# Shaping a minibinder against a phosphopantetheine attachment domain

The starting design is a helical minibinder of 65 residues, set against a bacterial phosphopantetheine attachment domain protein.

Target: MTRNEVQEQLQEIFRDVFDDESIELMDEMTADDVEDWDSLSHITLIHEIEAAFNIRFTTKEIIASKNVGEFIDMIERKLS

Starting design: MSDDEILEIMIEKLRKEPEKIDPRYEIYLFAELVGIEDEELTDEEFKRLRKILKKLEKVVKELKQ

Computed backbone of the complex, before any changes:
């Protein structure tokens, strides 16, 4: 998958989890930019990402990314 | 360590340092207390973590006000 393809699929997951079809992912986006992004929704995102991409994260990886761009980069690494 | 003990320790830490509260810090505390920092979460651990985070939700809201 290209980085753009990962980002597009991740964007659909975010829209689903937060029930907000207006979400457009940007690399610098953080939890401060998304109203309902808390610890519960973060864990839900991780679980949905694992299922959608057929990958697994360690707990260290779950907490490592400071923004969406780092999330995308980590997903790409897991897919390669 | 029981889930009630984990929850009480997490509440204590969050009350002491509320400026550290963010989605990643709560998950970090759980992982540290359970000893699974380098492990993949099992389905049971996801359920367990989700349950604890739900119980923290009110406390976290009060501390972030």
């Amino acid at each position: 998958m290209t980085r753009n393809e990962v980002q597009e699929q991740l964007q659909e997951i975010f829209r689903d989890v937060f029930d907000d079809e207006s979400i457009e992912l940007m690399d610098e986006m953080t939890a401060d930019d998304v109203e309902d992004w808390d610890s519960l929704s973060h864990i839900t995102l991780i679980h949905e990402i694992e299922a959608a991409f057929n990958i697994r994260f360690t707990t260290k990886e779950i907490i490592a990314s400071k923004n969406v761009g780092e999330f995308i980069d980590m997903i790409e690494r897991k897919l390669s | 360590m029981s889930d009630d003990e984990i929850l009480e320790i997490m509440i204590e830490k969050l009350r002491k340092e509320p400026e550290k509260i963010d989605p990643r810090y709560e998950i970090y505390l759980f992982a540290e207390l359970v000893g699974i920092e380098d492990e993949e979460l099992t389905d049971e651990e996801f359920k367990r973590l989700r349950k604890i985070l739900k119980k923290l939700e009110k406390v976290v809201k009060e501390l972030k006000q």

The binder's second helix lies across target S39, H42 and I63. The following loop runs along target R56 to K60, and the third helix covers target L40, I43, I46 and E50. Every structure and binding outcome here is computed, and none is measured.

Each mutant is built on the incumbent, the best design so far, and compared with it. Residues belong to the binder unless marked as the target's.

## 1. What do P23L and R50M do together?

They are predicted to strengthen binding, and this mutant becomes the incumbent. In the second helix, L23 keeps most of proline's packing, including target W37 and H42, and its backbone hydrogen bonds to target S39. In the third, R50 only grazes the target, whereas M50 rests on target L40, I43 and H47. Methionine plausibly suits that largely nonpolar patch, though either substitution could carry the gain.

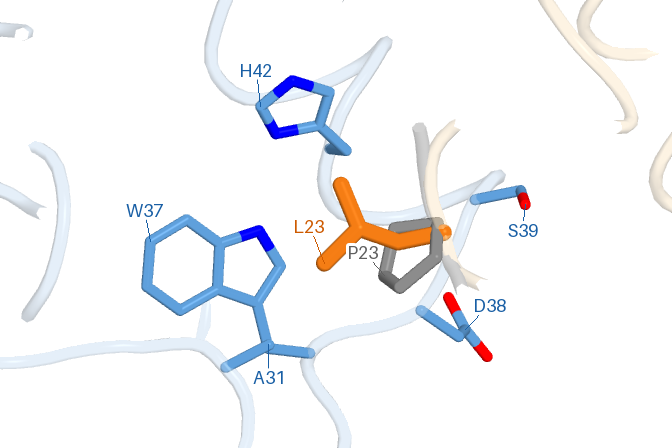
P23L beside target A31, W37, D38, S39 and H42, with the old side chain gray, the new one orange and the target's residues blue. Here and below, any dashes link polar atoms that lie close in one sampled model; only those that persist from model to model count as bonds in the text.

## 2. How does a mutant with L23Q, L41Y and D43E fare?

The calculation disfavors it. Q23 keeps leucine's contacts, Y41 in the loop adds target T59 to its packing on target I62, and E43 hydrogen bonds to target H47. However, the E39 backbone loses a hydrogen bond to target T59. Placing a polar amide against target W37 may also cost something.

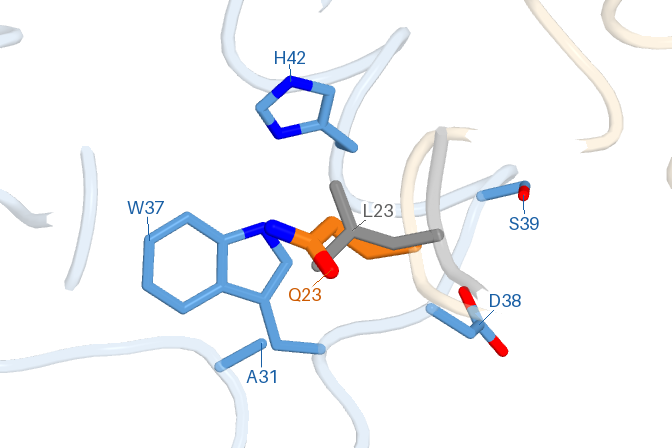
L23Q with target W37, D38, S39 and H42.

## 3. What follows from L23R with L49M?

Binding is predicted to weaken. R23 reaches the backbone of target S65 for a hydrogen bond but leaves target A31, while M49 touches target I43 just as leucine does. The new bond may not repay putting a charge in a packing position.

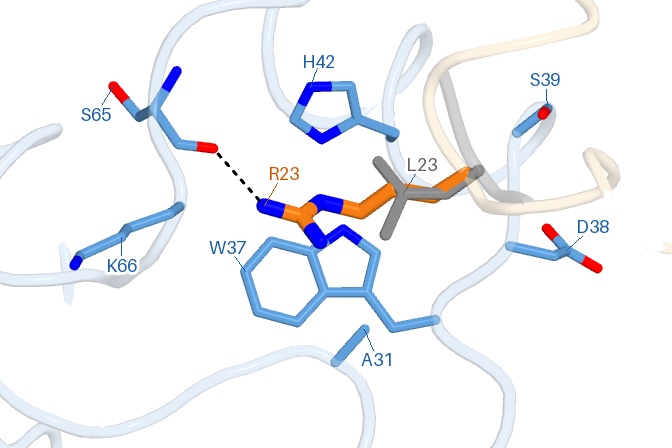
L23R with target A31, W37, H42 and S65.

## 4. What happens with D22Y, F46I and E57I?

This mutant is predicted to impair binding severely, and no reliable pose emerges. In the incumbent, the D22 backbone hydrogen bonds to target S39, E57 sits near the like-charged target D38, and F46 spans target I43, I46, H47 and E50. Isoleucine probably covers less than that ring, but the causes cannot be separated.

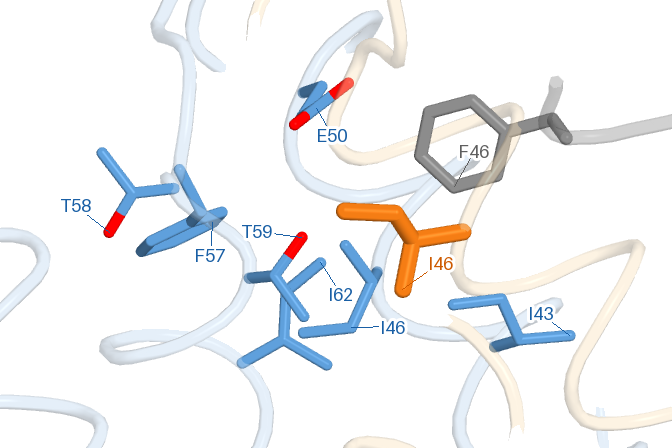
F46I laid onto the earlier design's pose, with target I43, I46 and E50.

## 5. What is the effect of D22L with E39I?

The pair is strongly disfavored by the calculation, which cannot place the binder with confidence. Both original loop residues bond through their backbones, D22 to target S39 and E39 to target T59. Nonpolar replacements might disturb the local shapes that present those backbones.

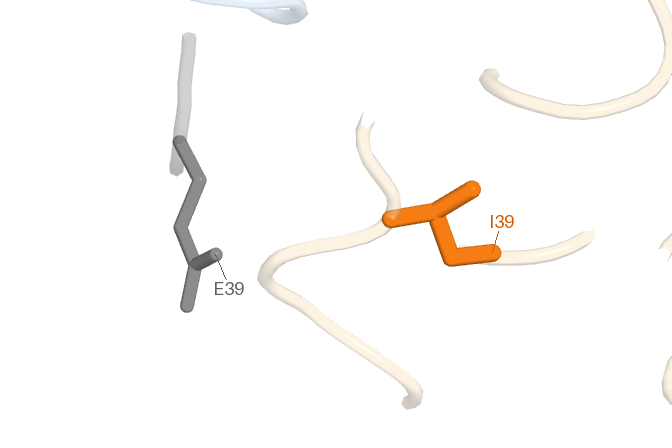
E39I laid onto the earlier design's pose, with no target residue near enough to draw.

## 6. How do R24Q, E39I and E40Q combine?

They are predicted to weaken binding. Q24 keeps arginine's packing on target I63 and its bond to the target S65 backbone, but drops the bond to the target I63 backbone. I39 retains only the backbone-to-backbone link with target T59, and Q40 packs like glutamate. The salt bridge from binder D38 to target K60 disappears. Since E39I permits a pose here, D22L becomes the likelier problem in the previous mutant.

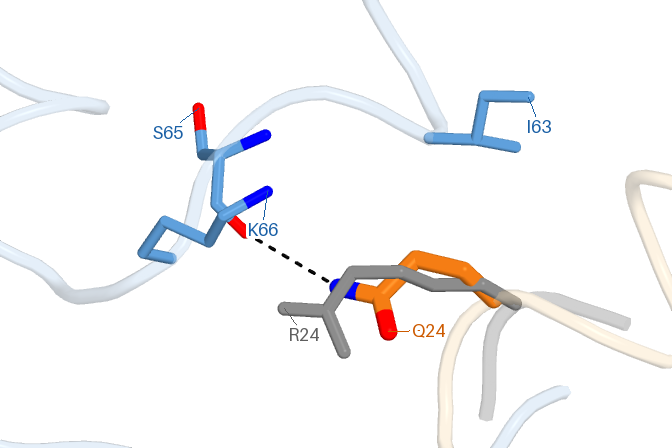
R24Q with target I63, S65 and K66.

## 7. What comes of E40D, L41G and D43E?

Predicted binding weakens sharply, with no dependable pose. In the incumbent, E40 lies on target R56 and T58, and L41 on target I62. Shortening one and removing the other's side chain may leave the loop unsupported and too flexible. D43E, which allowed a pose earlier, is less suspect.

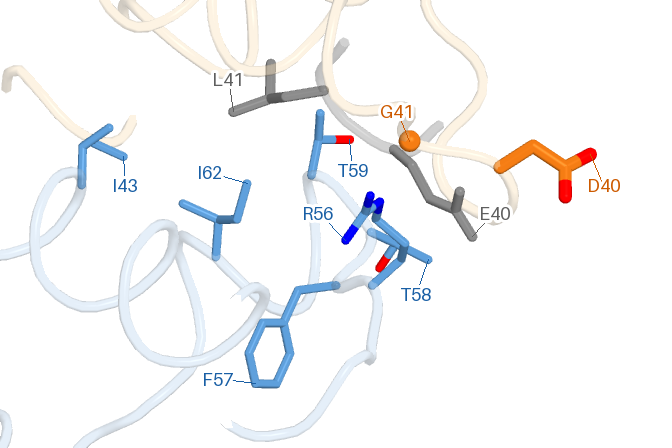
L41G and E40D with target R56, T58, T59 and I62.

## 8. Where do I36S and E39T lead?

They are predicted to impair binding. Both loop positions keep their backbone hydrogen bonds to target T59, and I27 gains packing on target I43, so the contacts do not explain the decline.

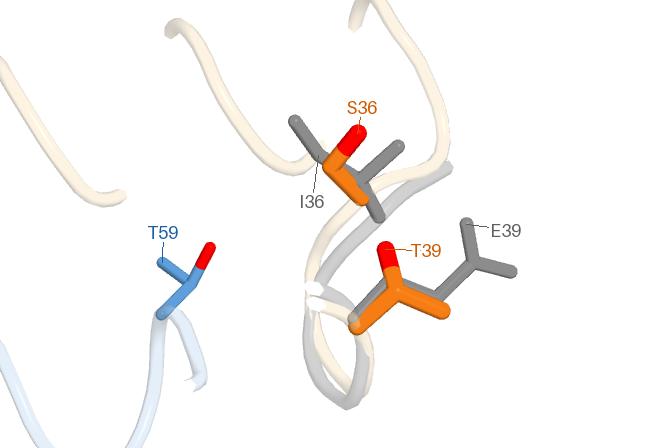
E39T and I36S with target T59.

## 9. What does D4E with R24E change?

The calculation strongly disfavors this mutant. Position 4, in the first helix, has no lasting target contact either way, which points to R24E. Glutamate still touches target I63 but cannot replace arginine's hydrogen bonds to the backbone of target I63 and S65, presumably because it offers no donor. The salt bridge to target K60 also goes.

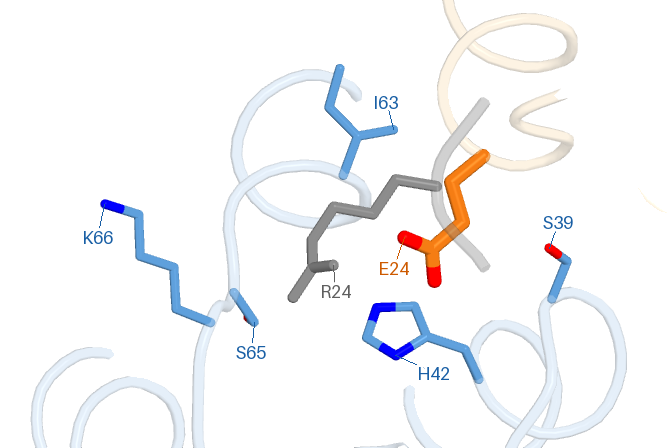
R24E with target I63, S65 and K66.

## 10. How does the design respond to E26G and D38L?

Binding is predicted to weaken greatly, and the pose becomes uncertain. The substitutions remove E26's hydrogen bond to target S39 and binder D38's salt bridge to target K60. Glycine may also loosen the second helix.

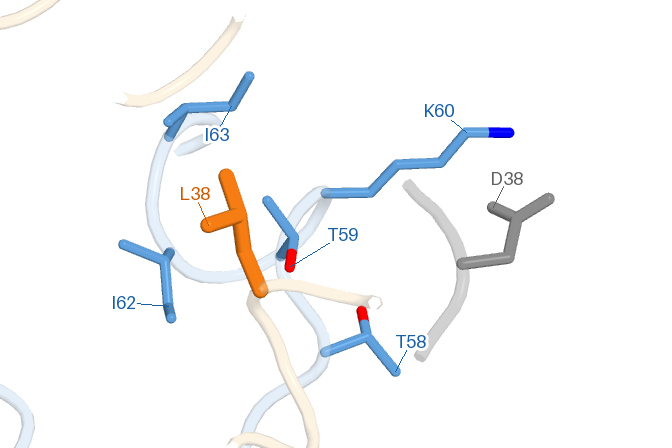
D38L laid onto the earlier design's pose, with target T58, T59 and K60.

## 11. What do A31I and E37D bring?

The pair is predicted to improve binding and joins the incumbent. I31 meets target T59 as alanine does, with more nonpolar surface to offer. In the loop, D37 gives up glutamate's backbone link to target K60 and only brushes target T59. I27 shifts from target I62 to target S39 and H42, while the L23 and I36 backbones lose hydrogen bonds. Improved packing may outweigh those losses.

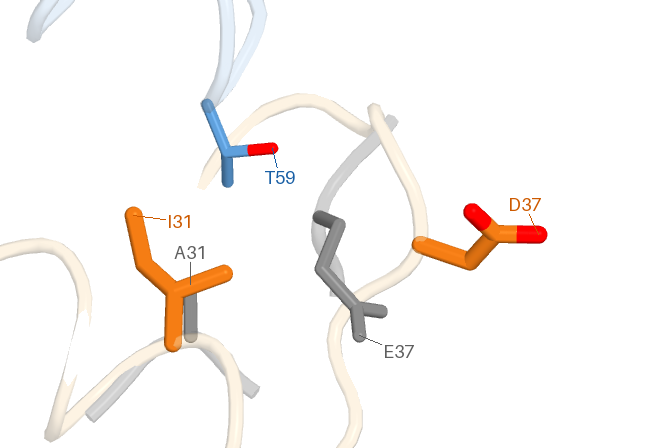
A31I and E37D with target T59.

## 12. What is the outcome of R24H, E39Q and E40V?

They are predicted to impair binding greatly. H24 preserves arginine's contacts, Q39 adds a backbone bond to target T59, and V40 adds target T58 to its packing on target R56. Binder D38 loses a bond to the target K60 backbone and M50 leaves target H47, but these changes hardly explain so large a drop.

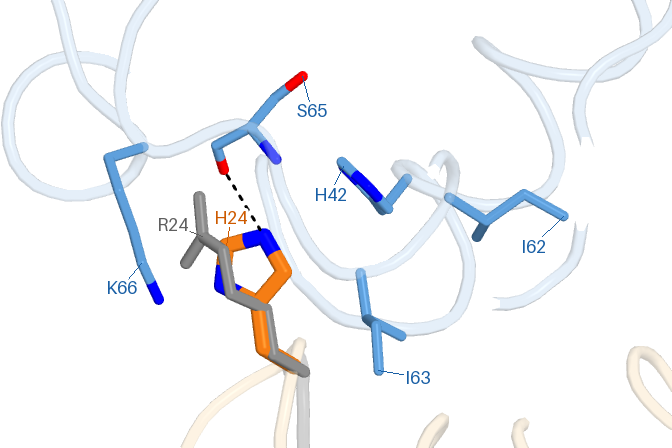
R24H with target H42, I63 and S65.

## 13. How do L23I and L41F perform?

This mutant is disfavored by the calculation. I23 adds contact with target W37, and F41 covers target T59 and I62 as leucine does. Elsewhere, I27 leaves target S39 and binder D38 loses its bond to the target K60 backbone. Shape may matter here as well as nonpolar character.

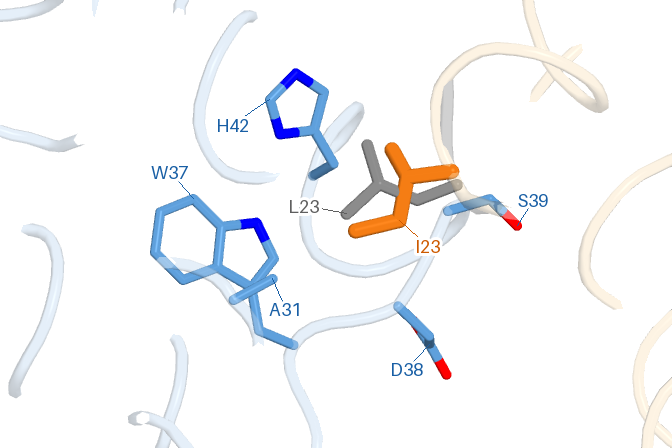
L23I with target W37, D38, S39 and H42.

## 14. What results from E40V, L49A and L56I?

Binding is predicted to strengthen, and all three substitutions are carried forward. V40 keeps target R56 and adds target F57, a fitting neighbor for a nonpolar side chain. A49 largely withdraws from target I43, and position 56 stays off the interface. D43 now hydrogen bonds to target H47, and E57 to target S39, so the third helix may sit better. E40V also appears in a strongly disfavored mutant, so it cannot take sole credit.

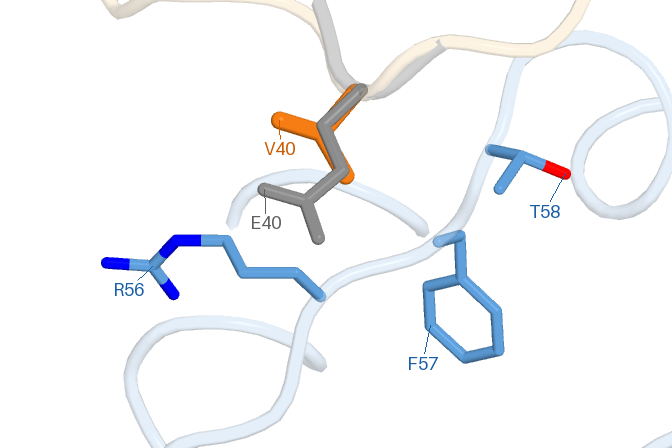
E40V with target R56, F57 and T58.

## 15. What happens when L23G accompanies F46L?

The calculation disfavors the pair heavily. G23 loses target W37 and H42, and L46 no longer reaches target I46 or E50. The E26 and D43 hydrogen bonds vanish too. The smaller residues probably leave both helices underpacked.

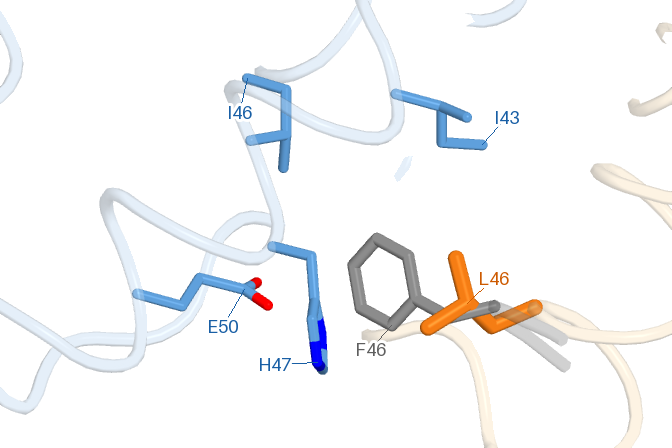
F46L with target I43, I46, H47 and E50.

## 16. What do V40I and L53Y do to the interface?

They are predicted to weaken binding sharply. I40 keeps target R56 but loses target F57, while Y53 in the third helix touches target S39, L40 and I43 just as leucine does. The larger side chains may fit poorly, though the contacts say little about why the loss is so great.

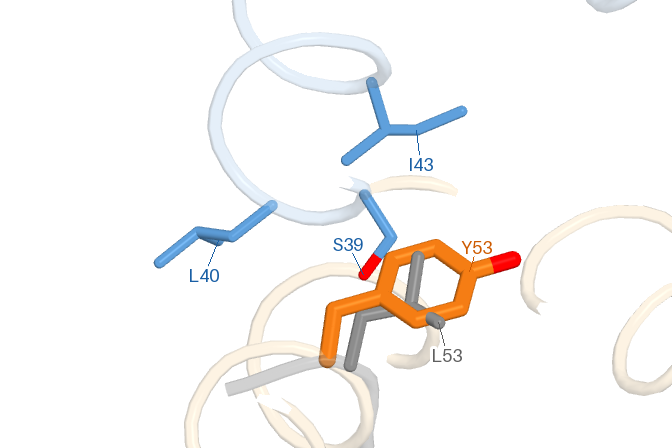
L53Y with target S39, L40 and I43.

## 17. How does the combination of I31H, D38H and D43Y fare?

It is predicted to impair binding. H31 still meets target T59, but H38 abandons aspartate's hydrogen bonds to target T58 and T59 and its contact with target K60. Y43 trades a hydrogen bond to target H47 for packing, and V40 leaves target F57. Carboxylates seem better matched to these polar partners.

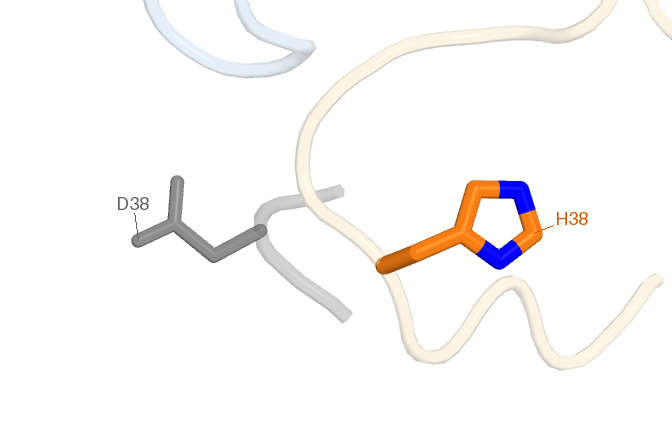
D38H, with the old binder laid onto the new pose and no target residue near enough to draw.

## 18. What follows from L53I and E57P?

A large weakening of binding is predicted. I53 misses target I43, which leucine reaches, and P57 loses glutamate's hydrogen bonds to target S39. Proline may also distort the third helix. Removing the charge near target D38 evidently does not compensate.

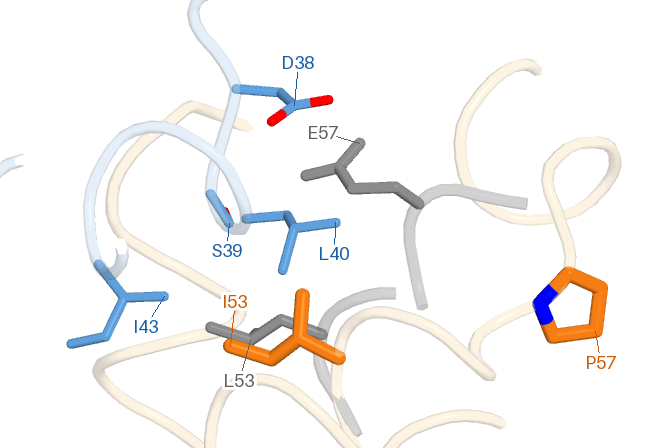
L53I and E57P with target D38, S39, L40 and I43.

## 19. What is the effect of R24Y with L41N?

The calculation strongly disfavors them and settles on no trustworthy pose. Tyrosine may be unable to mimic R24, which lies on target I63 while bonding to the target S65 backbone. Asparagine is probably a poor substitute for L41 against the nonpolar target I62.

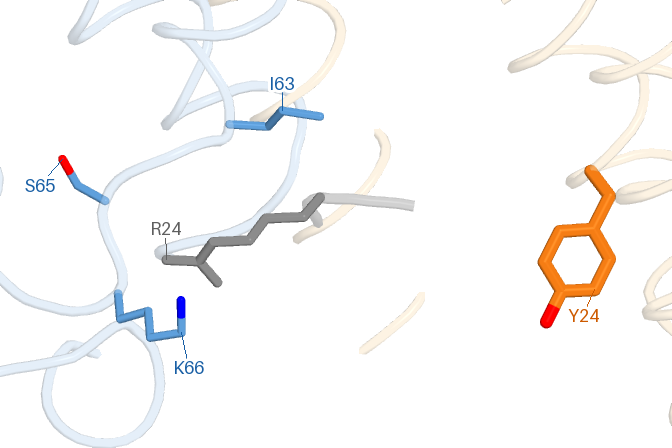
R24Y laid onto the earlier design's pose, with target I63, S65 and K66.

## Which design comes out best?

Mutant 14 does, carrying P23L, A31I, E37D, E40V, L49A, R50M and L56I. It is predicted to bind far better than the start, with a confidently modelled interface.

Final design: MSDDEILEIMIEKLRKEPEKIDLRYEIYLFIELVGIDDEVLTDEEFKRAMKILKKIEKVVKELKQ

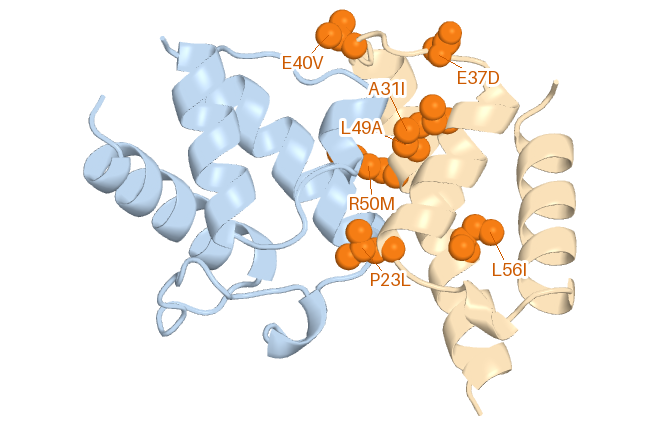
The whole final complex, with the target pale blue, the binder pale orange and side chains that differ from the start as orange spheres.

## What does this target want from a binder?

The predictions favor nonpolar side chains of matching shape: L23 against target W37 and H42, I27 against target H42 and I63, and I31 against target T59. In the loop they favor V40 by target F57 and L41 on target I62. In the third helix, aromatic F46 spans target I43 to E50, with M50 and L53 covering target L40.

Around that packing, they favor a long hydrogen bond donor at 24 for the target S65 backbone, and carboxylates at 26 and 57 for target S39, at 38 near target T58 and K60, and at 43 for target H47. The backbone at 39 pairs with target T59.

The predictions argue against glycine at contact positions, proline at 57, an acid at 24, polar residues at 23 or 41, smaller residues at 46, and replacing D22 with a bulky nonpolar or aromatic residue. Because every mutant combines substitutions, each of these preferences remains an inference.